A binder for this site on the putative serine protease PepD from Micromonosporaceae has to satisfy a chemically mixed surface. Hydrophobic side chains need covering, exposed backbone needs hydrogen-bond partners, and the polar and charged groups among them are costly to bury unpaired. All structures and binding outcomes described here were computational predictions, and none was measured.

Target sequence: MLVLGSGTSGALVAERMAGGGTPLAAATTSIDSLSGVVAAVSPSIVTVQVDGSGGTVLGSGVVLDADGLILTNAHVVASGGRATVELADGRTAPATVVGRDSRADLALLRASGLSGLTPATLGSDATLHVGDAVLAFGSPLGLAGTVTSGIVSALGRSVDDLSGLVQTDAAINHGNSGGALVDTAGRVVGINVAIATTGEDSGSIGLGFAIPVDTVRAVVARLQA

Starting binder sequence: MRRKLSEEQEELAREAARAAARKEAEKIIKKKGLKKKPKIEIEVKRVSPPDGGPVSSSDDGVFYFVADVDIKYEDGEEKVRIPLKVEYI

Computed backbone of the complex, before any changes:
Amino acid sequence: MLVLGSGTSGALVAERMAGGGTPLAAATTSIDSLSGVVAAVSPSIVTVQVDGSGGTVLGSGVVLDADGLILTNAHVVASGGRATVELADGRTAPATVVGRDSRADLALLRASGLSGLTPATLGSDATLHVGDAVLAFGSPLGLAGTVTSGIVSALGRSVDDLSGLVQTDAAINHGNSGGALVDTAGRVVGINVAIATTGEDSGSIGLGFAIPVDTVRAVVARLQA
Amino acid sequence: MRRKLSEEQEELAREAARAAARKEAEKIIKKKGLKKKPKIEIEVKRVSPPDGGPVSSSDDGVFYFVADVDIKYEDGEEKVRIPLKVEYI
């Protein structure tokens, strides 16, 4: 366990006092930190590898239950090839696509033979506001997850099919496709899906986009019904 | 099946392009320092890749758009055309 950071009183450490003086009261400090969020969330982020005749696709996924239900992007698994999931602790398992919504770009996998996984905590669109700090998680290599930081840059309006994407300036790339966009409380607020750049040079800005967590909930419920 | 996925991917890509165009429009507005927020209207059109391939050509989840943005101020309007690339990751 790392030393607790700041977050409450900057009070004292319980050290052994020498001599006949009065023992100094121990103080406990608790710090919520981005590294603490990373440590709490990373076990729920997996690498998804799909091997087909056209080659290998790598993406990320999010653990939804302890028994191997994994959420990823539909485009990661679109080839129909053999899917393999690698956990943060290095365990690997074959996986099958058990549901897919190509319009929402979400898919559910069942990784076989796994138990004791750490499910992600899903948040709510209602608690997310422009300017909120977020972390983008992905683990395409399986050995060291990619975590980038940023803010919610914009929130769209919900419409029937996919409007209302979460925009972020956290760096989103192929390494975190299908991974989680997470708030500072460690709750998933979106699933990373796409980037947009202006112009051919990409010299302007790149915007990252995530599927909002309330859309994720609705799609997952539908796919499991 | 792969062709059907590309059509469904275009729908989400179009929404991402619209969002990116709005962000660019907001940068333009912010530089003007206006007190009242102008109305923004955005129309997104899919276009050919810059290297001249056909519009229907999809390169593994990469889409090219042009957004026609109309920014309506109290005393006029500004029209901007923004080329955009959306890439599934």

The 89-residue starting minibinder made contact in two ways. Its first helix lay across the target's Arg103, Leu165, Phe209 and Leu207. Its third strand paired with the target's backbone at Ile195, Thr197 and Gly199, and ended with the binder's Ile89 beside the target's Ser177. Each step changed the running best, initially this design, and was compared with it.

The first step, Arg2His, left computed binding about the same. Neither side chain at the start of the binder's helix had a steady target contact, which probably explains the indifference. The change was not kept.

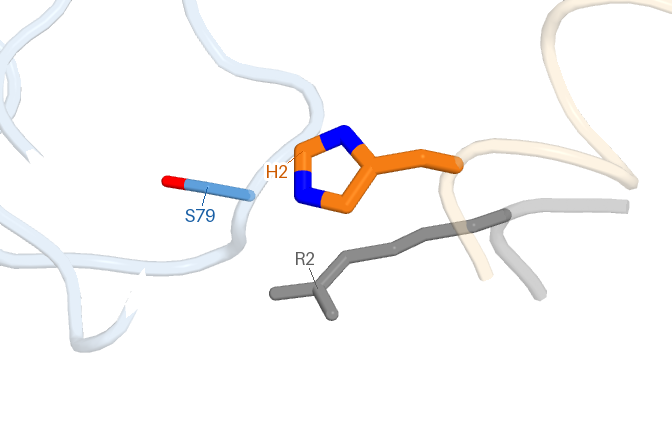
Arg2His near the target's Ser79, with the old side chain gray, the new one orange and target residues blue. Only one of the repeated predictions is pictured each time, with dashes for its possible hydrogen bonds; a bond that most other predictions lack is treated as absent in the text.

Leu5Ala/Leu84Tyr was predicted to impair binding and was dropped. On the binder's helix, Leu5 had only grazed the target's His75, Ala78 and Ser102, while Leu84 on the strand had rested against the target's Thr198. The variant could not be placed reliably, so the effects of shrinking one leucine and enlarging the other could not be separated.

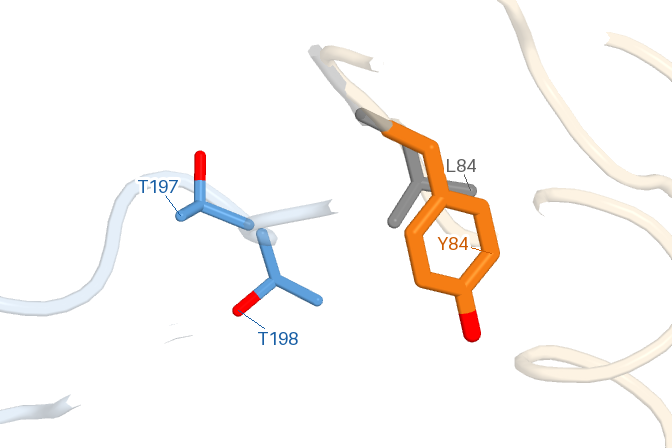
Leu84Tyr with the target's Thr197 and Thr198.

Leu5Met/Ile89Val ranked better and became the running best. The binder's Met5 had no steady contact. Val89, one carbon smaller than isoleucine, kept most of the terminal packing and the backbone hydrogen bond to the target's Val193, but lost the His174 contact and the bond to Ser177. The pose shifted: the binder's Glu15 gained a salt bridge to the target's Arg157 and a hydrogen bond to Gln167, while the binder's Glu11 lost its salt bridge to Arg103. The repositioning may have helped, but neither change could be credited alone.

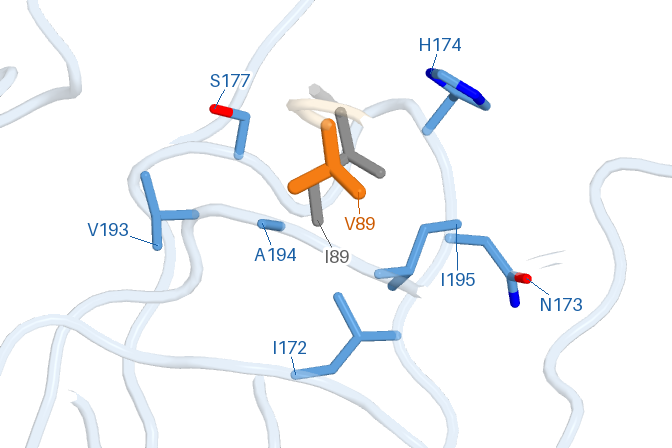
Ile89Val among the target's Ile172, Asn173, His174, Ser177 and Val193 to Ile195.

With Ala19Phe, computed binding went down sharply. This alanine in the binder's helix had touched the target's Ile205, whereas the ring reached Gly156, Leu165 and Phe209. The pose moved again, costing the binder's Glu15 both new polar contacts and taking its Leu12 off the target's Phe209. In this arrangement, accommodating the ring apparently cost more than its packing returned. The alanine stayed.

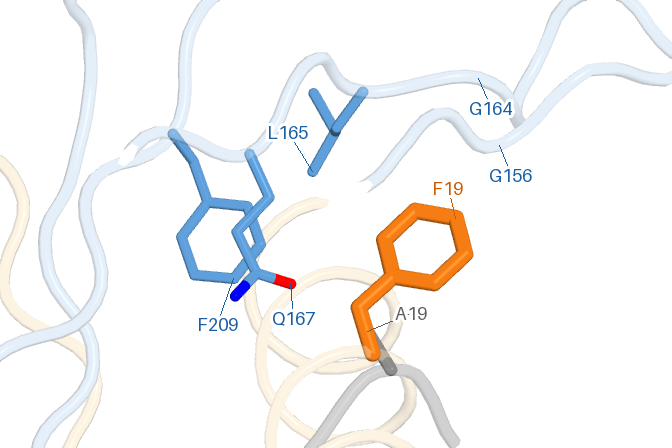
Ala19Phe, with the old binder laid onto the new pose, near the target's Gly156, Leu165, Gln167 and Phe209.

The predicted effect of Leu84Phe/Glu87Asp was strongly negative, and the pair was discarded. Both positions lay on the binder's pairing strand, where Leu84 had met the target's Thr198 and Glu87 had hydrogen-bonded to His174 and to the backbone of Ile195. No dependable pose emerged. This was the second pair with a ring at position 84 to lose the pose, which cast suspicion on the ring without isolating it.

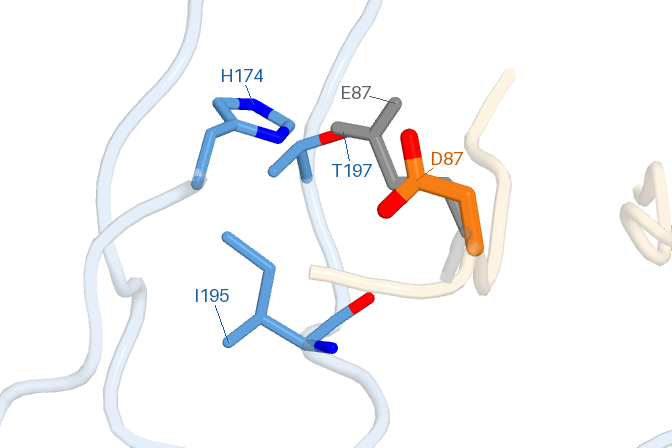
Glu87Asp with the target's His174, Ile195 and Thr197.

Lys23His/Tyr88Phe was predicted to improve binding and was carried forward. The binder's helix residue 23 exchanged the target's Ile205 for Leu207. On the strand, removing the hydroxyl of residue 88 ended a hydrogen bond to the target's Asp160; the ring stayed against His75 and Val193 and traded Leu162 for Ala194. The pose shifted, bringing the binder's Met5 onto the target's Ala74, His75 and Ser102, while the binder's Glu15 lost its bonds to Arg157 and Gln167. Better nonpolar packing may have outweighed the lost polar contacts, though each change's share was unknown.

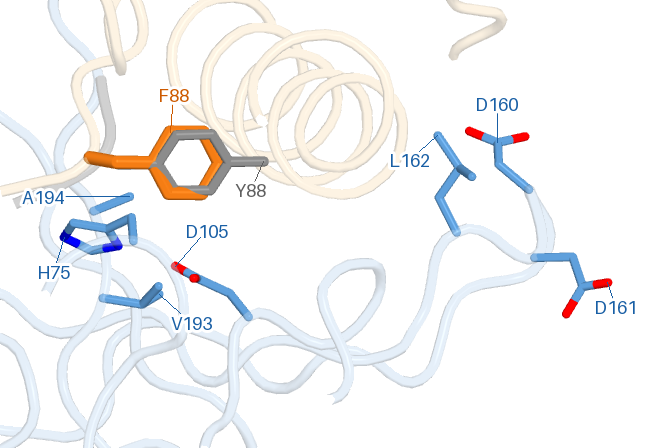
Tyr88Phe with the target's His75, Asp105, Asp160, Leu162, Val193 and Ala194.

Ala16Ser ranked worse and was not retained. Both versions of this binder helix residue lay against the target's Phe209, so the contacts alone did not explain the drop. A hydroxyl plausibly suited the aromatic surface less well than a methyl, and serine is also a poorer helix former.

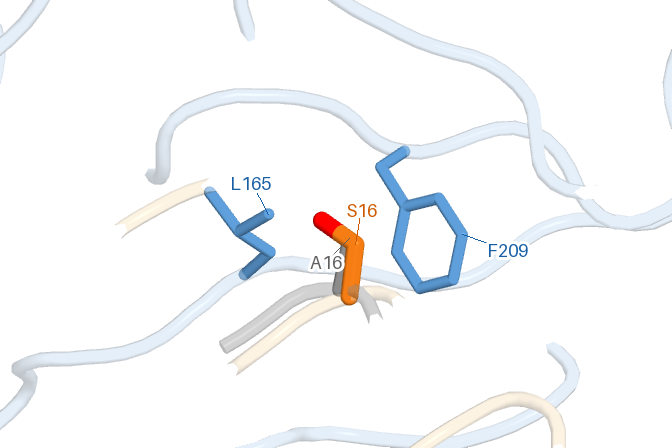
Ala16Ser beside the target's Leu165 and Phe209.

Leu12Gln/Val89Thr was predicted to impair binding severely and was set aside. The binder's Leu12 had packed against the target's Leu165, but glutamine only brushed it and the nearby Ala104, Asp105 and Val193. At the binder's terminus, Thr89 hydrogen-bonded to the target's Ser177 and the backbone of Asn173. Those bonds evidently did not compensate for making two nonpolar contact residues polar.

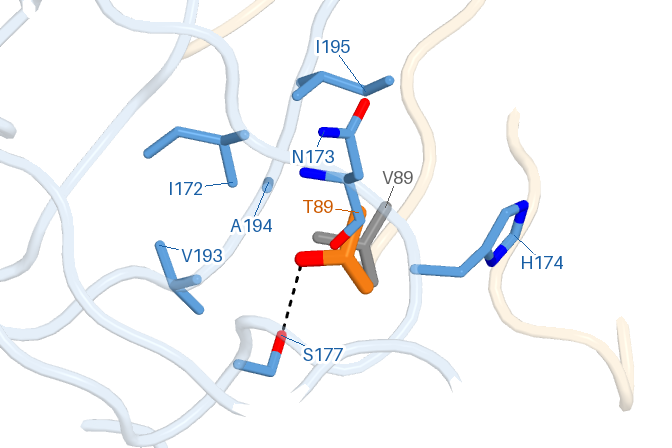
Val89Thr among the target's Ile172, Asn173, His174, Ser177 and Val193 to Ile195.

Ala20Gly made no appreciable difference to computed binding, and alanine remained. Its methyl on the binder's helix had made only glancing contact with the target's Ala196, Leu207 and Phe209, and glycine still skimmed the latter two. There seemed to be little packing to lose.

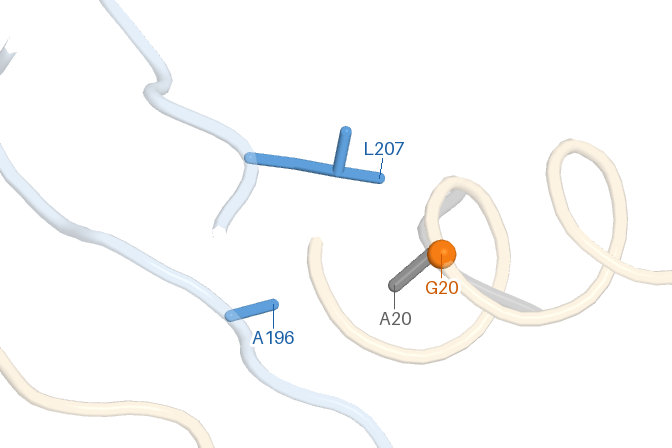
Ala20Gly near the target's Ala196 and Leu207.

Computed binding fell steeply with Leu12Tyr/Ala19Pro, which was discarded. The binder's Tyr12 kept the target's Leu165 and added Ala104, Leu162 and Ile211, while Pro19 touched Phe209 as alanine had. Lost packing therefore did not account for the fall. Proline lacks the amide hydrogen a helix needs and may have distorted it, or the tyrosine may have crowded its surroundings.

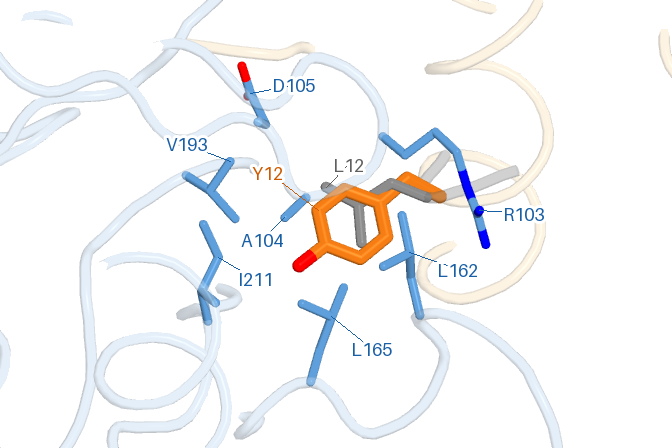
Leu12Tyr with the target's Ala104, Asp105, Leu162, Leu165, Val193 and Ile211.

Glu11Trp/Ile40Ala ranked about level with the running best and was not adopted. Tryptophan on the binder's helix lay against the target's Arg103, which glutamate had scarcely reached. Position 40, on the binder's first strand, had no steady contact either way. An indole can pair well with arginine, but this pair of changes showed no net benefit.

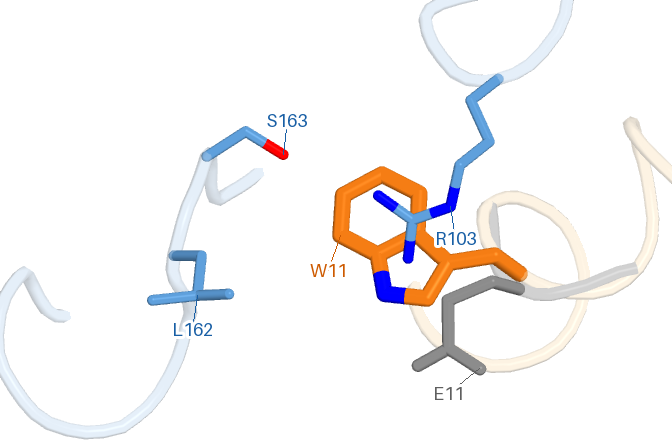
Glu11Trp with the target's Arg103, Leu162 and Ser163.

For Arg14Asn/Val89Thr, the predicted effect was negligible, and the running best stood. The binder's helix position 14 made no steady contact before or after. Thr89 lost packing against the target's Ser177 and Ile195 but kept the backbone hydrogen bonds to His174 and Val193. Threonine, similar in shape to valine, thus seemed tolerable, pointing to Gln12 as the likelier liability in Leu12Gln/Val89Thr.

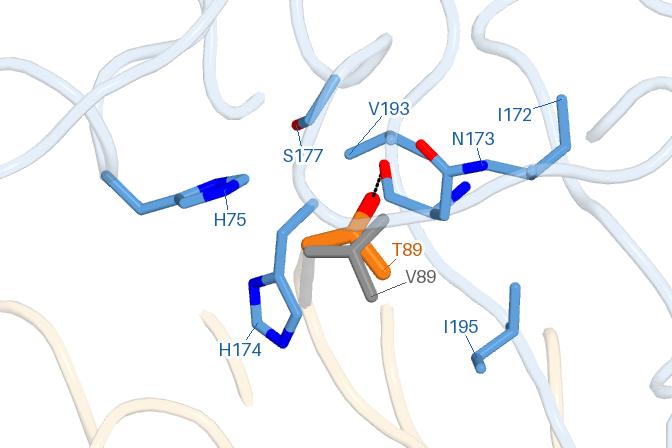
Val89Thr with the target's His75, Asn173, His174, Ser177, Val193 and Ile195.

Glu15Leu/Val86Leu ranked far worse and went no further. The binder's Glu15 had lightly touched the target's Leu162 to Leu165, and its Val86 had lightly touched Ala194 to Ile195 and Ala196. The variant had no trustworthy pose, leaving the cause open. Losing a helix charge or replacing a strand-favoring valine with a longer side chain could each have mattered.

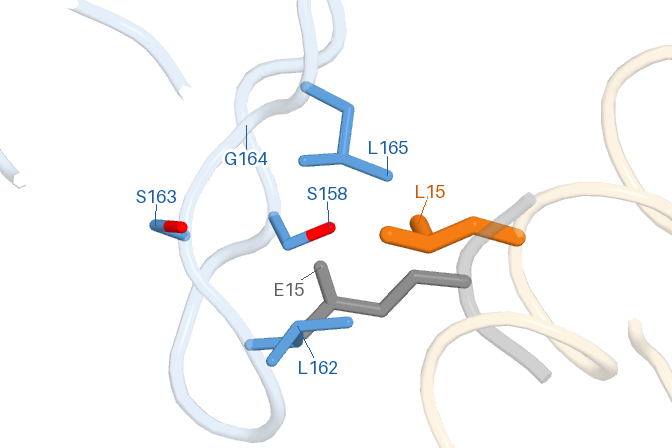
Glu15Leu near the target's Ser158 and Leu162 to Leu165.

Arg2Met/Glu87Asn left predicted binding essentially unchanged and was not kept. The binder's position 2 again lacked a steady contact. Its Asn87 gave up the hydrogen bond to the target's His174 but preserved backbone pairing with Ile195, suggesting that the backbone mattered more here than the charge.

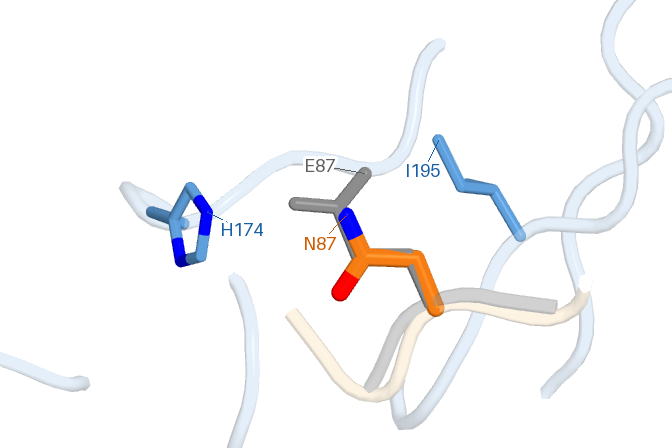
Glu87Asn with the target's His174 and Ile195.

The predicted effect of Glu8Leu/Leu12Gln was negative, so both original helix residues stayed. The binder's Leu8 packed against the target's Ser102 and Arg103 but could not make glutamate's hydrogen bond to Ser102. Gln12 again failed to settle against the target's Leu165. Both glutamine variants had now lost ground, consistent with a need for hydrophobic packing there, although neither isolated the change.

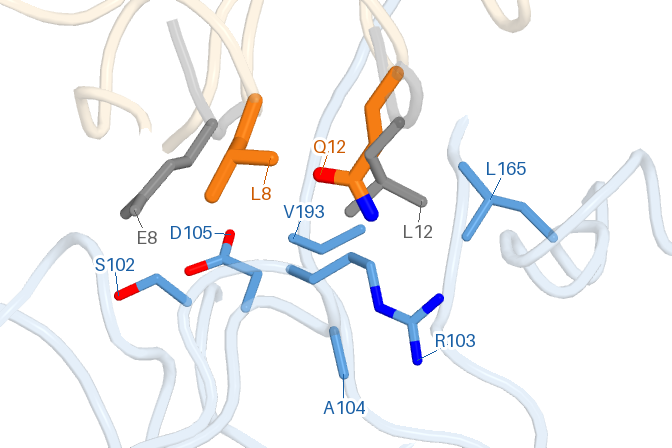
Glu8Leu/Leu12Gln with the target's Ser102 to Asp105, Leu165 and Val193.

Ala19Phe, now made alongside His23 and Phe88, was predicted to improve binding and became the running best. The binder's alanine had touched only the target's Phe209, while the ring also reached Ala154, Leu155, Gly156, Leu162, Leu165 and Gln167. The same change had been very harmful before Lys23His/Tyr88Phe. That pair had already moved the binder and released its Glu15 contacts, so the ring could presumably now fill this hollow without displacing anything useful.

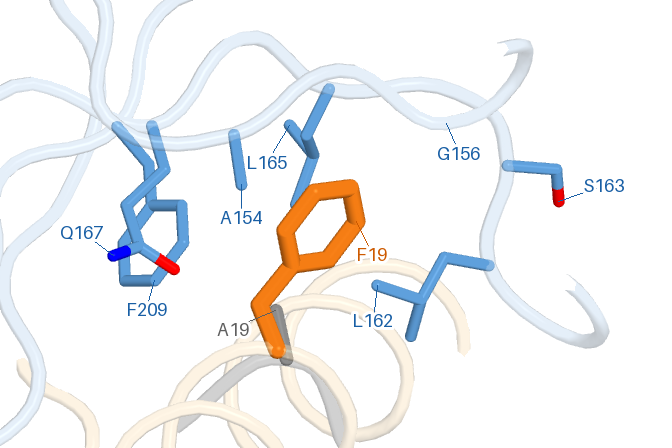
Ala19Phe among the target's Ala154, Gly156, Leu162, Leu165, Gln167 and Phe209.

The best design overall carried Leu5Met/Ala19Phe/Lys23His/Tyr88Phe/Ile89Val. It ranked far better than the start, with a confidently predicted interface.

Final binder sequence: MRRKMSEEQEELAREAARFAARHEAEKIIKKKGLKKKPKIEIEVKRVSPPDGGPVSSSDDGVFYFVADVDIKYEDGEEKVRIPLKVEFV

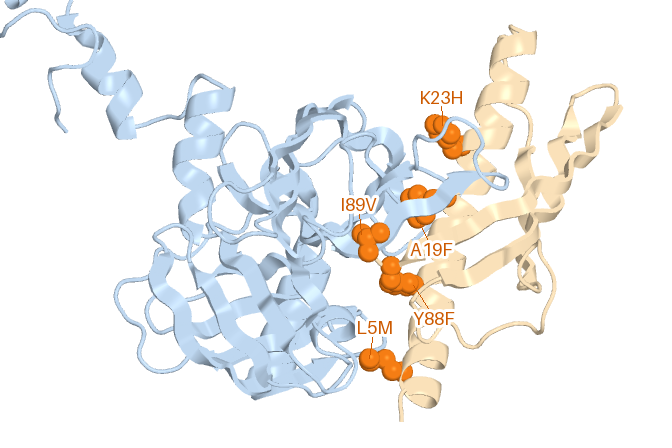
The final complex, with the target pale blue, the binder pale orange and side chains that differ from the start as orange spheres.

The predictions favored a binder that combined a paired strand with a helix presenting a nonpolar face. The strand's Pro83, Lys85, Glu87 and terminal Val89 supplied backbone hydrogen bonds to the target's Gly199, Thr197, Ile195 and Val193. The preferred side chains there were leucine at 84 against the target's Thr198, phenylalanine at 88 against His75 and Val193, and a compact branched residue at 89. On the helix, they were leucine at 12 against the target's Leu165, alanine at 16 against Phe209, and phenylalanine at 19, the last only once His23 and Phe88 were present. Met5 and His23 contacted the target toward either end of the helix, though each arrived with a partner change.

The predictions argued against polar residues at binder positions 12 and 16. Less certainly, because the changes came in pairs, they disfavored rings at 84, proline at 19, tyrosine at 12, and leucines at 15 and 86 together. Changes at binder positions 2, 11, 14, 20 and 40 offered no computed gain. Added bulk was favored only where the pose seemed to leave room for it, so a rejected side chain could merit another test after the binder had shifted.